# Shaping a Minibinder Against a Restriction-Modification Specificity Protein

A methionine lies among aromatic side chains on one helix of the target, offering a flexible, nonpolar surface to an approaching protein. The target is the type I restriction modification DNA specificity domain-containing protein of *Desulfitobacterium hafniense*, and the site also takes in a long helix near the C-terminus and a loop near the N-terminus. Every effect on binding described here, like every structure, is computed rather than measured.

Target sequence: MFPQAGNDVPKVRFAGFTEPWASRKLGEVAEIVRGASPRPIQDPKWFDEKSNVGWLRISDVSVQDGRVHYLEQHISKAGQKKTRVLTQPHLLLSIAASVGKPVINYVNTGVHDGFLIFQNPNFEIEFMFQWLKMFEEQWLKYGQPGSQINLNSDIVKNQDISIPTKEEQKHIGNLFLNLDNQVFVRQQKLDQLNQLKRSYLQRMFL

Starting minibinder, 77 residues: MDFNEKSFLGMLLLAYPVMGFIGEQIKDKKLKKEFMKLRNKAADLKKNKDMKDPKVRREMLSLLIQMNEIYEESKKQ

A model of the two together, with the target as the first chain:
Amino acid sequence: MFPQAGNDVPKVRFAGFTEPWASRKLGEVAEIVRGASPRPIQDPKWFDEKSNVGWLRISDVSVQDGRVHYLEQHISKAGQKKTRVLTQPHLLLSIAASVGKPVINYVNTGVHDGFLIFQNPNFEIEFMFQWLKMFEEQWLKYGQPGSQINLNSDIVKNQDISIPTKEEQKHIGNLFLNLDNQVFVRQQKLDQLNQLKRSYLQRMFL
Amino acid sequence: MDFNEKSFLGMLLLAYPVMGFIGEQIKDKKLKKEFMKLRNKAADLKKNKDMKDPKVRREMLSLLIQMNEIYEESKKQ
């Protein structure tokens, strides 16, 4: 990438993004499969804190807002044979307990049956992660009134999405990633300032 | 508007002020000037057009993406 001269007609940074977004089903743009759990899940042999494969839990997703860089619990080599292990980043979706939370794993991850995995995606992962975050509350429409909703692979595969070309997806995904980073940086600064304020006030009012 | 259209509008309205913070981070004077031209166009669009019009929303998205591309270029230099 090189700087554009002022009198050059640059390649348009947003050329050709006038195409209508296409209607697709999620199952048309990825192979959507369910994770798996060792049985019985309570058996301590499935877990090993020295393992280099984390065990994905919804609490890890929630505290990291879906971008998983750390997993507190680790699955043993025996447990790894009884689950789906990811050694590359994937898009995931929670389907039980806390339903409809999208995930990108940035670490080696064992995925239990409370999550779906988008394999072989024909989409930009960052774009779809953002779309699923915006769509999260809409999954509730598939639930029964007064009951906890359970998604399954068939419901998710048949969900309609309006999707642009992959080139436009790259630009949109990068835009929203940068917006997320700006929001995160400012929240961290606010938290730091609030901590300092509380500390000074405690010292002032002994 | 349906859910997708409302969500898209909401994201555009959020993205616009955040791009102001992004513009302040650009150190290269030429790139910052280009960024501010696009931001002025986005401001005019937001002030003078109806964001309920899907064509206006697509034009705003285009401006925001172009601003973001300038920001990405500024980080490489």

That methionine, target M134, initially meets binder F3, S7 and M11. The binder's first helix continues along target F176, L179, Q182 and R186, while its third helix lies against the target loop around F14 and the helical stretch from E168 to N178. Each candidate is made from, and compared with, the best design so far, called the working design.

## 1. E69G

When E69G is put into the binder, predicted affinity for the target holds. The glutamate, on the third helix, rests against target R13 and hydrogen bonds to H171, whereas glycine keeps no stable contact. These interactions appear to be worth little on balance, perhaps because water serves exposed polar groups equally well. The working design retains E69.

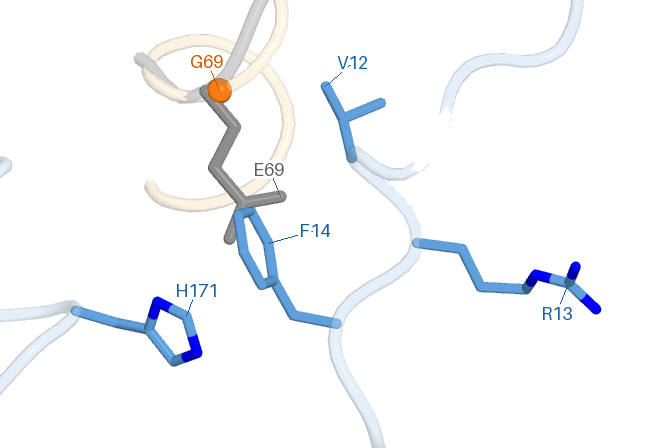
E69G beside target R13, F14 and H171, with the old side chain in gray, the new residue in orange and target residues in blue. Dashes in these pictures mark polar contacts in a single prediction; the description keeps to bonds found in a majority of the models.

## 2. I22L

With I22L, the modelled complex seems more loosely bound. Both isomers meet target Q182 from the first helix. Elsewhere, some contacts form and binder N68 loses its packing against target N178, but none of this clearly explains the decline. Isoleucine stays.

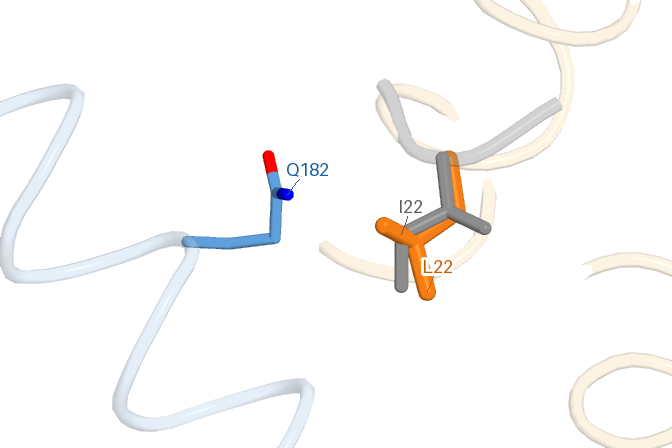
I22L next to target Q182.

## 3. Q77K

If Q77K is made in this binder, computed binding stays put. Neither glutamine nor lysine holds a lasting contact with the target from the binder's C-terminus, so the added charge presumably has little to act on. The mutation is not adopted.

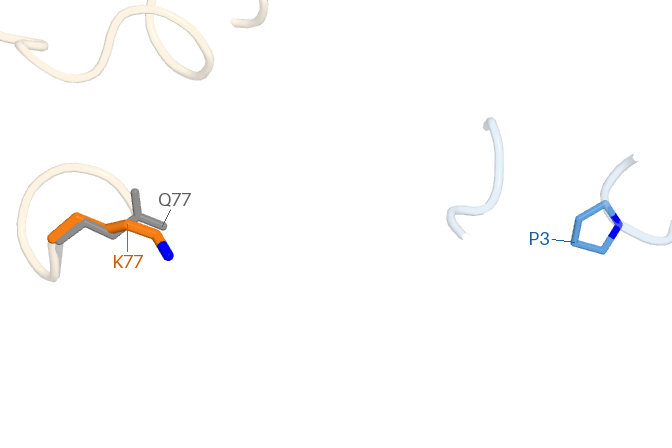
Q77K shown with target P3.

## 4. R58D

Swapped into the working design, R58D does not appreciably alter predicted binding. Arginine, on the third helix, forms a salt bridge with target E168 and hydrogen bonds to the backbone of F17 and E19. Aspartate merely leans on F17. New nonpolar contacts, including binder L61 with target F17 and binder F8 with target W21, may offset the loss. R58 remains.

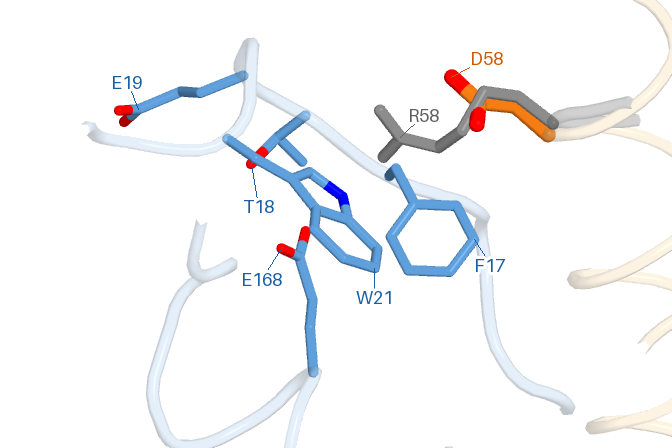
R58D among target F17, T18, E19, W21 and E168.

## 5. N4Q/L64D

The predicted effect of N4Q/L64D on binding is severely detrimental. Beforehand, N4 in the binder's opening loop grazes target W131, and L64 on the third helix lies against target L175. Afterwards, the binder cannot be placed reliably. Pressing a carboxylate against a leucine is a plausible cause, although the two mutations are not tested separately. Both are discarded.

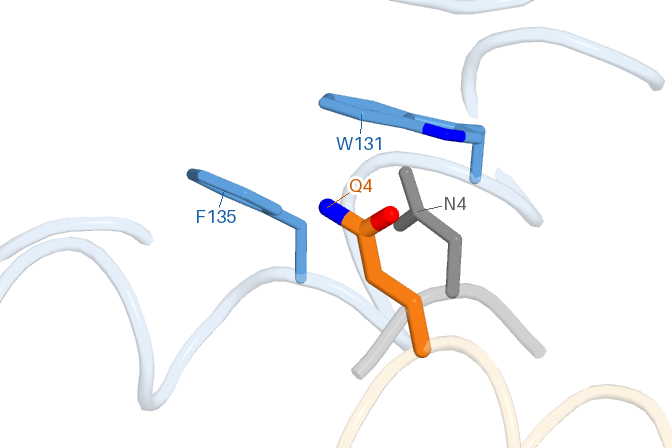
N4Q near target W131 and F135, with the variant superimposed on the earlier design's pose.

## 6. M11R

The takeaway for M11R is that predicted binding improves. From the first helix, arginine preserves methionine's packing against target M134 and F176 and adds a hydrogen bond to Q130. Its aliphatic stem and polar tip seem suited to a nonpolar patch with a polar rim. Binder F8 also settles against target W21, M134 and F176, which may contribute. This candidate becomes the working design.

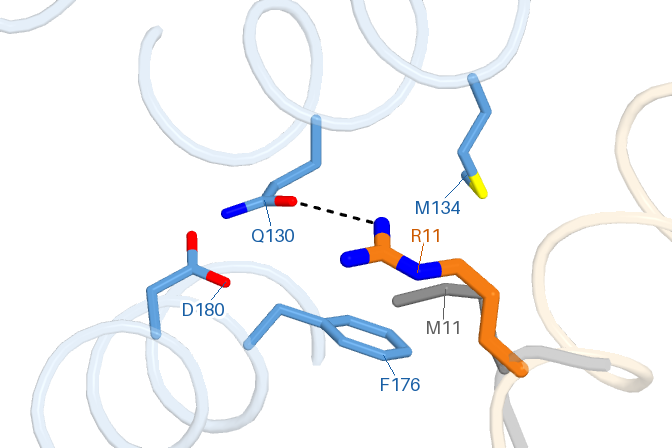
M11R with target Q130, M134, F176 and D180.

## 7. S62K

When S62K enters the binder, expected affinity falls sharply. The small serine on the third helix only brushes target F14, A15 and G16, and with lysine no dependable arrangement of the complex emerges. A long, charged side chain may be hard to accommodate so close to this loop. The mutation is dropped.

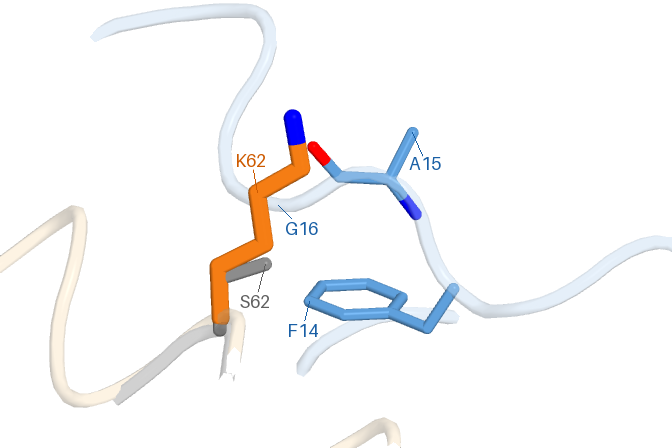
S62K by target F14, A15 and G16, with the variant overlaid on the earlier design's pose.

## 8. F8V

With F8V, the predicted complex seems far more loosely bound. In the working design, this first-helix phenylalanine occupies a largely hydrophobic pocket formed by target W21, F127, Q130, M134, I172 and F176. Valine reaches only M134, which suggests that nonpolar character is insufficient without the size to fill the space. F8 is kept.

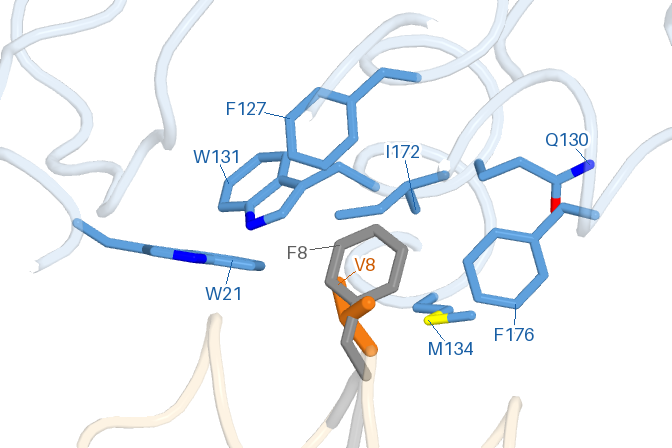
F8V amid target W21, F127, Q130, W131, M134, I172 and F176.

## 9. N68Y

If N68Y is introduced, computed binding goes down steeply. Asparagine, on the third helix, fits against target L175 and N178 and hydrogen bonds to the latter. The tyrosine variant yields no trustworthy binding geometry, possibly because its ring is too bulky for a place where the helices approach closely. The working design is unchanged.

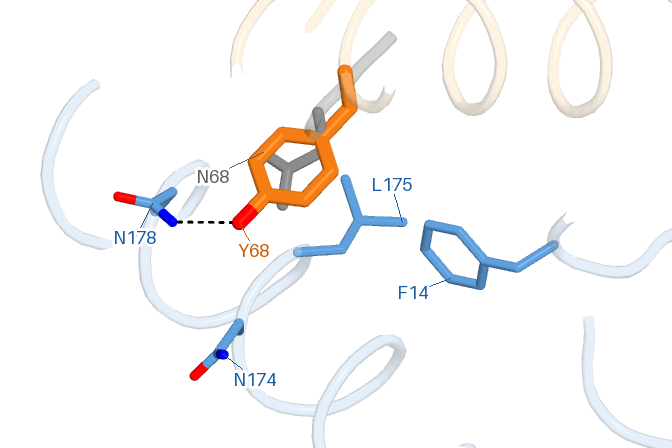
N68Y with target F14, N174, L175 and N178.

## 10. F21Y

Placed in the working design, F21Y leaves modelled binding essentially unaltered. Either ring lies against target R186 from the first helix, and the added hydroxyl gains no partner on the target. Binder F8 loses contact with target M134, without evident cost. Phenylalanine is retained.

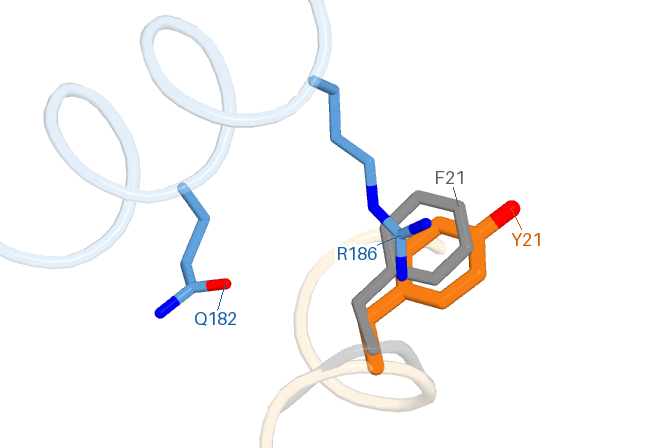
F21Y alongside target Q182 and R186.

## 11. R58Q

The computed effect of R58Q on binding is neutral. In the current model, arginine only skims target F17, lacking its earlier polar contacts, and glutamine similarly skims F17 and W21. Together with R58D, this suggests a position fairly indifferent to charge. The mutation is not carried forward.

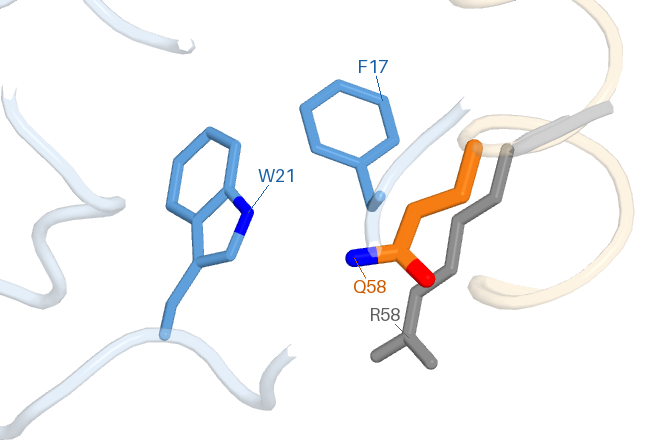
R58Q near target F17 and W21.

## 12. F8N

For F8N, the upshot is that predicted binding deteriorates. Asparagine gives up the ring's packing in the pocket between target W21 and F176, keeping only a glancing contact with M134. Since a polar and a nonpolar replacement both fare worse, loss of the large ring is the likely common cause. The contacts do not explain why valine suffers more. F8 again stays.

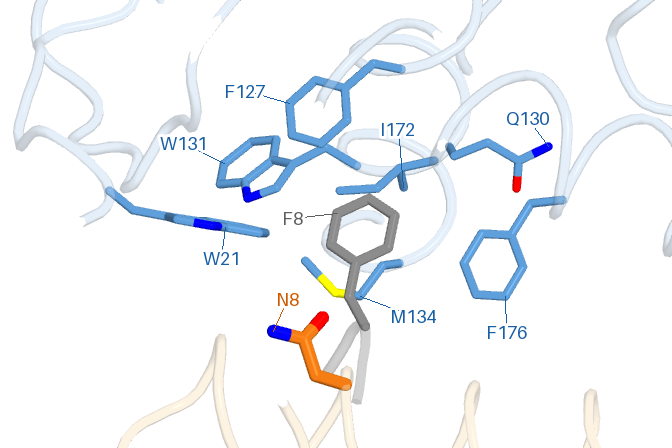
F8N amid target W21, F127, Q130, W131, M134, I172 and F176.

## 13. S62N

When S62N is put into the binder, predicted affinity rises substantially. Where serine scarcely engages the target loop, asparagine rests on target G16 and hydrogen bonds to the backbone of F17. Nearby, binder R58 gains contact with target T18. The amide appears long enough to reach a backbone that serine misses, without lysine's length or charge. S62N joins M11R in the working design.

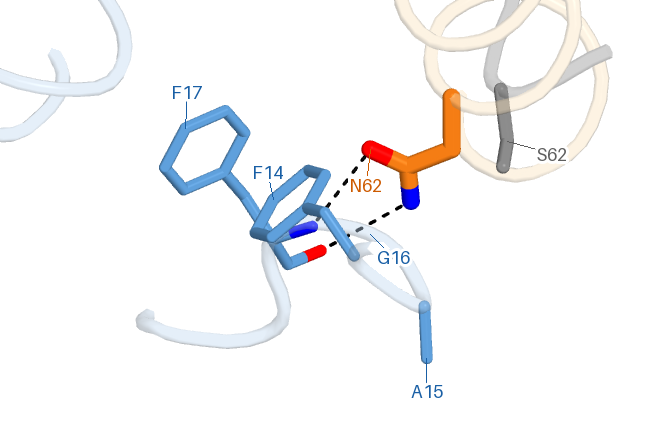
S62N beside target F14, A15, G16 and F17.

## 14. V18W/I65L

With V18W/I65L, the modelled complex seems less tightly bound. On the first helix, tryptophan keeps valine's contacts with target L179 and Q182 and extends to V183 and R186. On the third, leucine keeps isoleucine's contacts with target F17 and H171 and adds F14, I172 and L175.

Broader contact evidently need not mean a better fit. Binder L64 loses its hold on target L175, hinting at disturbed packing, but neither mutation can be blamed alone. Both are set aside.

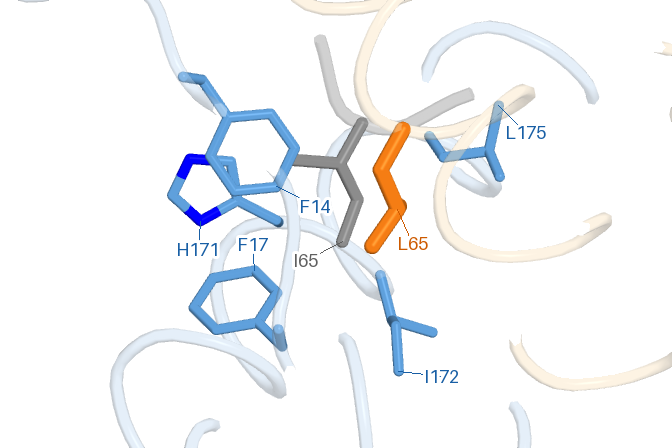
I65L with target F14, F17, H171, I172 and L175.

## 15. S7P/L14Q

If S7P/L14Q is made in this binder, predicted binding goes up. Near the start of the first helix, where proline is often tolerated, its nonpolar ring sits against target M134, which serine only grazes. Further along, Q14 lightly meets target V183, where leucine has no persistent contact.

Elsewhere, binder F3 exchanges target Q138 for W21, and binder Y71 gains a hydrogen bond to target Q182. The benefit could stem from either mutation or both, and the pair enters the working design.

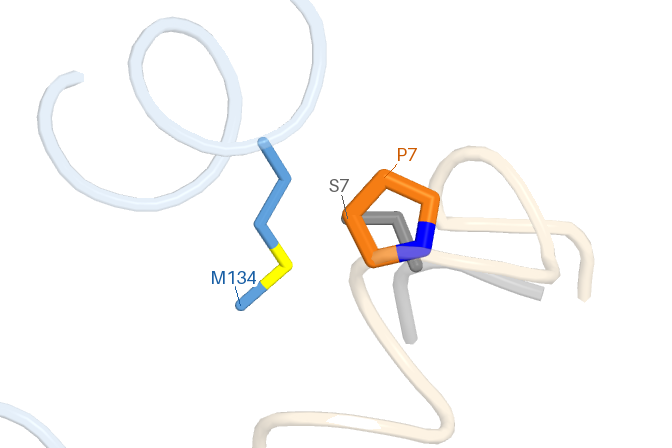
S7P next to target M134.

## 16. N4K/R11F

Swapped into the working design, N4K/R11F greatly impairs expected binding. Binder N4 by now rests against target F135, a contact that lysine loses. Phenylalanine at binder position 11 meets target M134, F176 and L179, but cannot reproduce arginine's hydrogen bond to Q130 or the salt bridge it now makes with D180. Losing these polar partners plausibly outweighs the extra packing, although N4K may share responsibility. Neither mutation is kept.

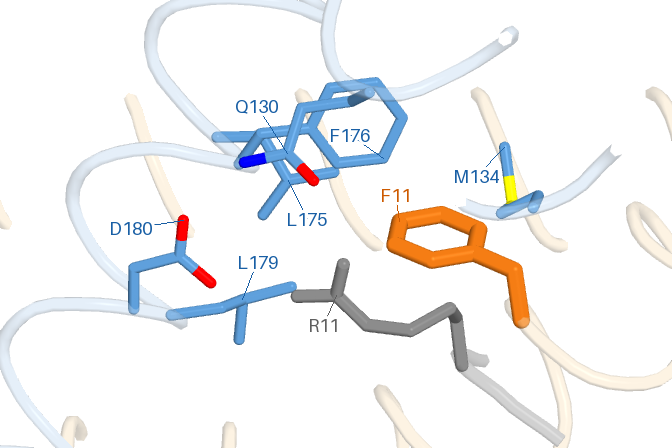
R11F among target Q130, M134, F176, L179 and D180.

## 17. I65R

The effect of I65R on computed binding is strongly detrimental. Isoleucine nestles against target F17 and H171, where the target's loop meets its long helix, while the arginine variant has no credible docked position. This largely nonpolar junction probably cannot house a long, charged side chain. I65 is retained.

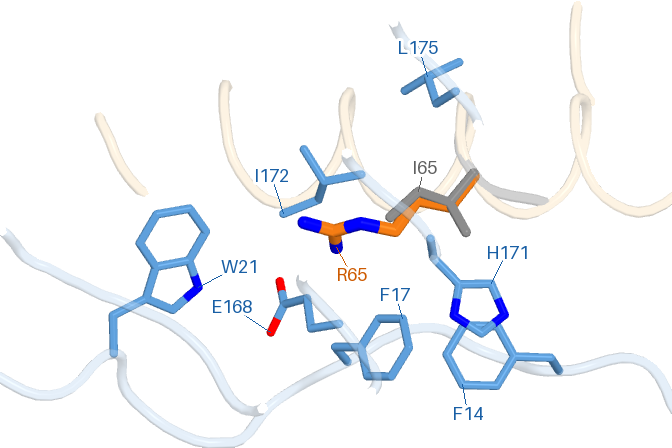
I65R near target F14, F17, H171, I172 and L175, with the variant superimposed on the earlier design's pose.

## The resulting design

The best design overall carries S7P/M11R/L14Q/S62N. It is predicted to bind far better than the starting minibinder, and its interface is modelled with confidence.

Final sequence: MDFNEKPFLGRLLQAYPVMGFIGEQIKDKKLKKEFMKLRNKAADLKKNKDMKDPKVRREMLNLLIQMNEIYEESKKQ

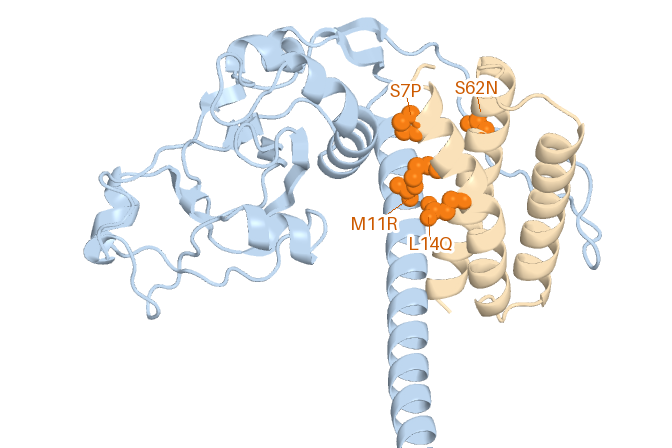
The whole final complex, with the target in pale blue, the binder in pale orange and the side chains of S7P/M11R/L14Q/S62N as orange spheres.

## What this target wants from a binder

Around target M134 and F176, the predictions favor hydrophobic packing finished with polar contacts at the edge. This means a large ring at binder position 8 and, at position 11, an arginine that covers the patch while reaching target Q130 and D180. Binder P7 and Q14 are favored as a pair.

Along the binder's third helix, the predictions favor close fit: asparagine at position 62 for the target loop's backbone, asparagine at 68 for target N178, and aliphatic side chains at 65 and probably 64. Binder positions 58, 69 and 77 tolerate the replacements tried, and position 21 accepts either phenylalanine or tyrosine.

The changes to avoid, as modelled, are shrinking binder F8, placing long, charged residues at 62 or 65, and adding a bulky ring at 68. Even exchanging isoleucine for leucine at 22 carries a predicted cost. Overall, the predictions favor side chains matched in size and polarity to their surroundings over those that simply touch more of the target.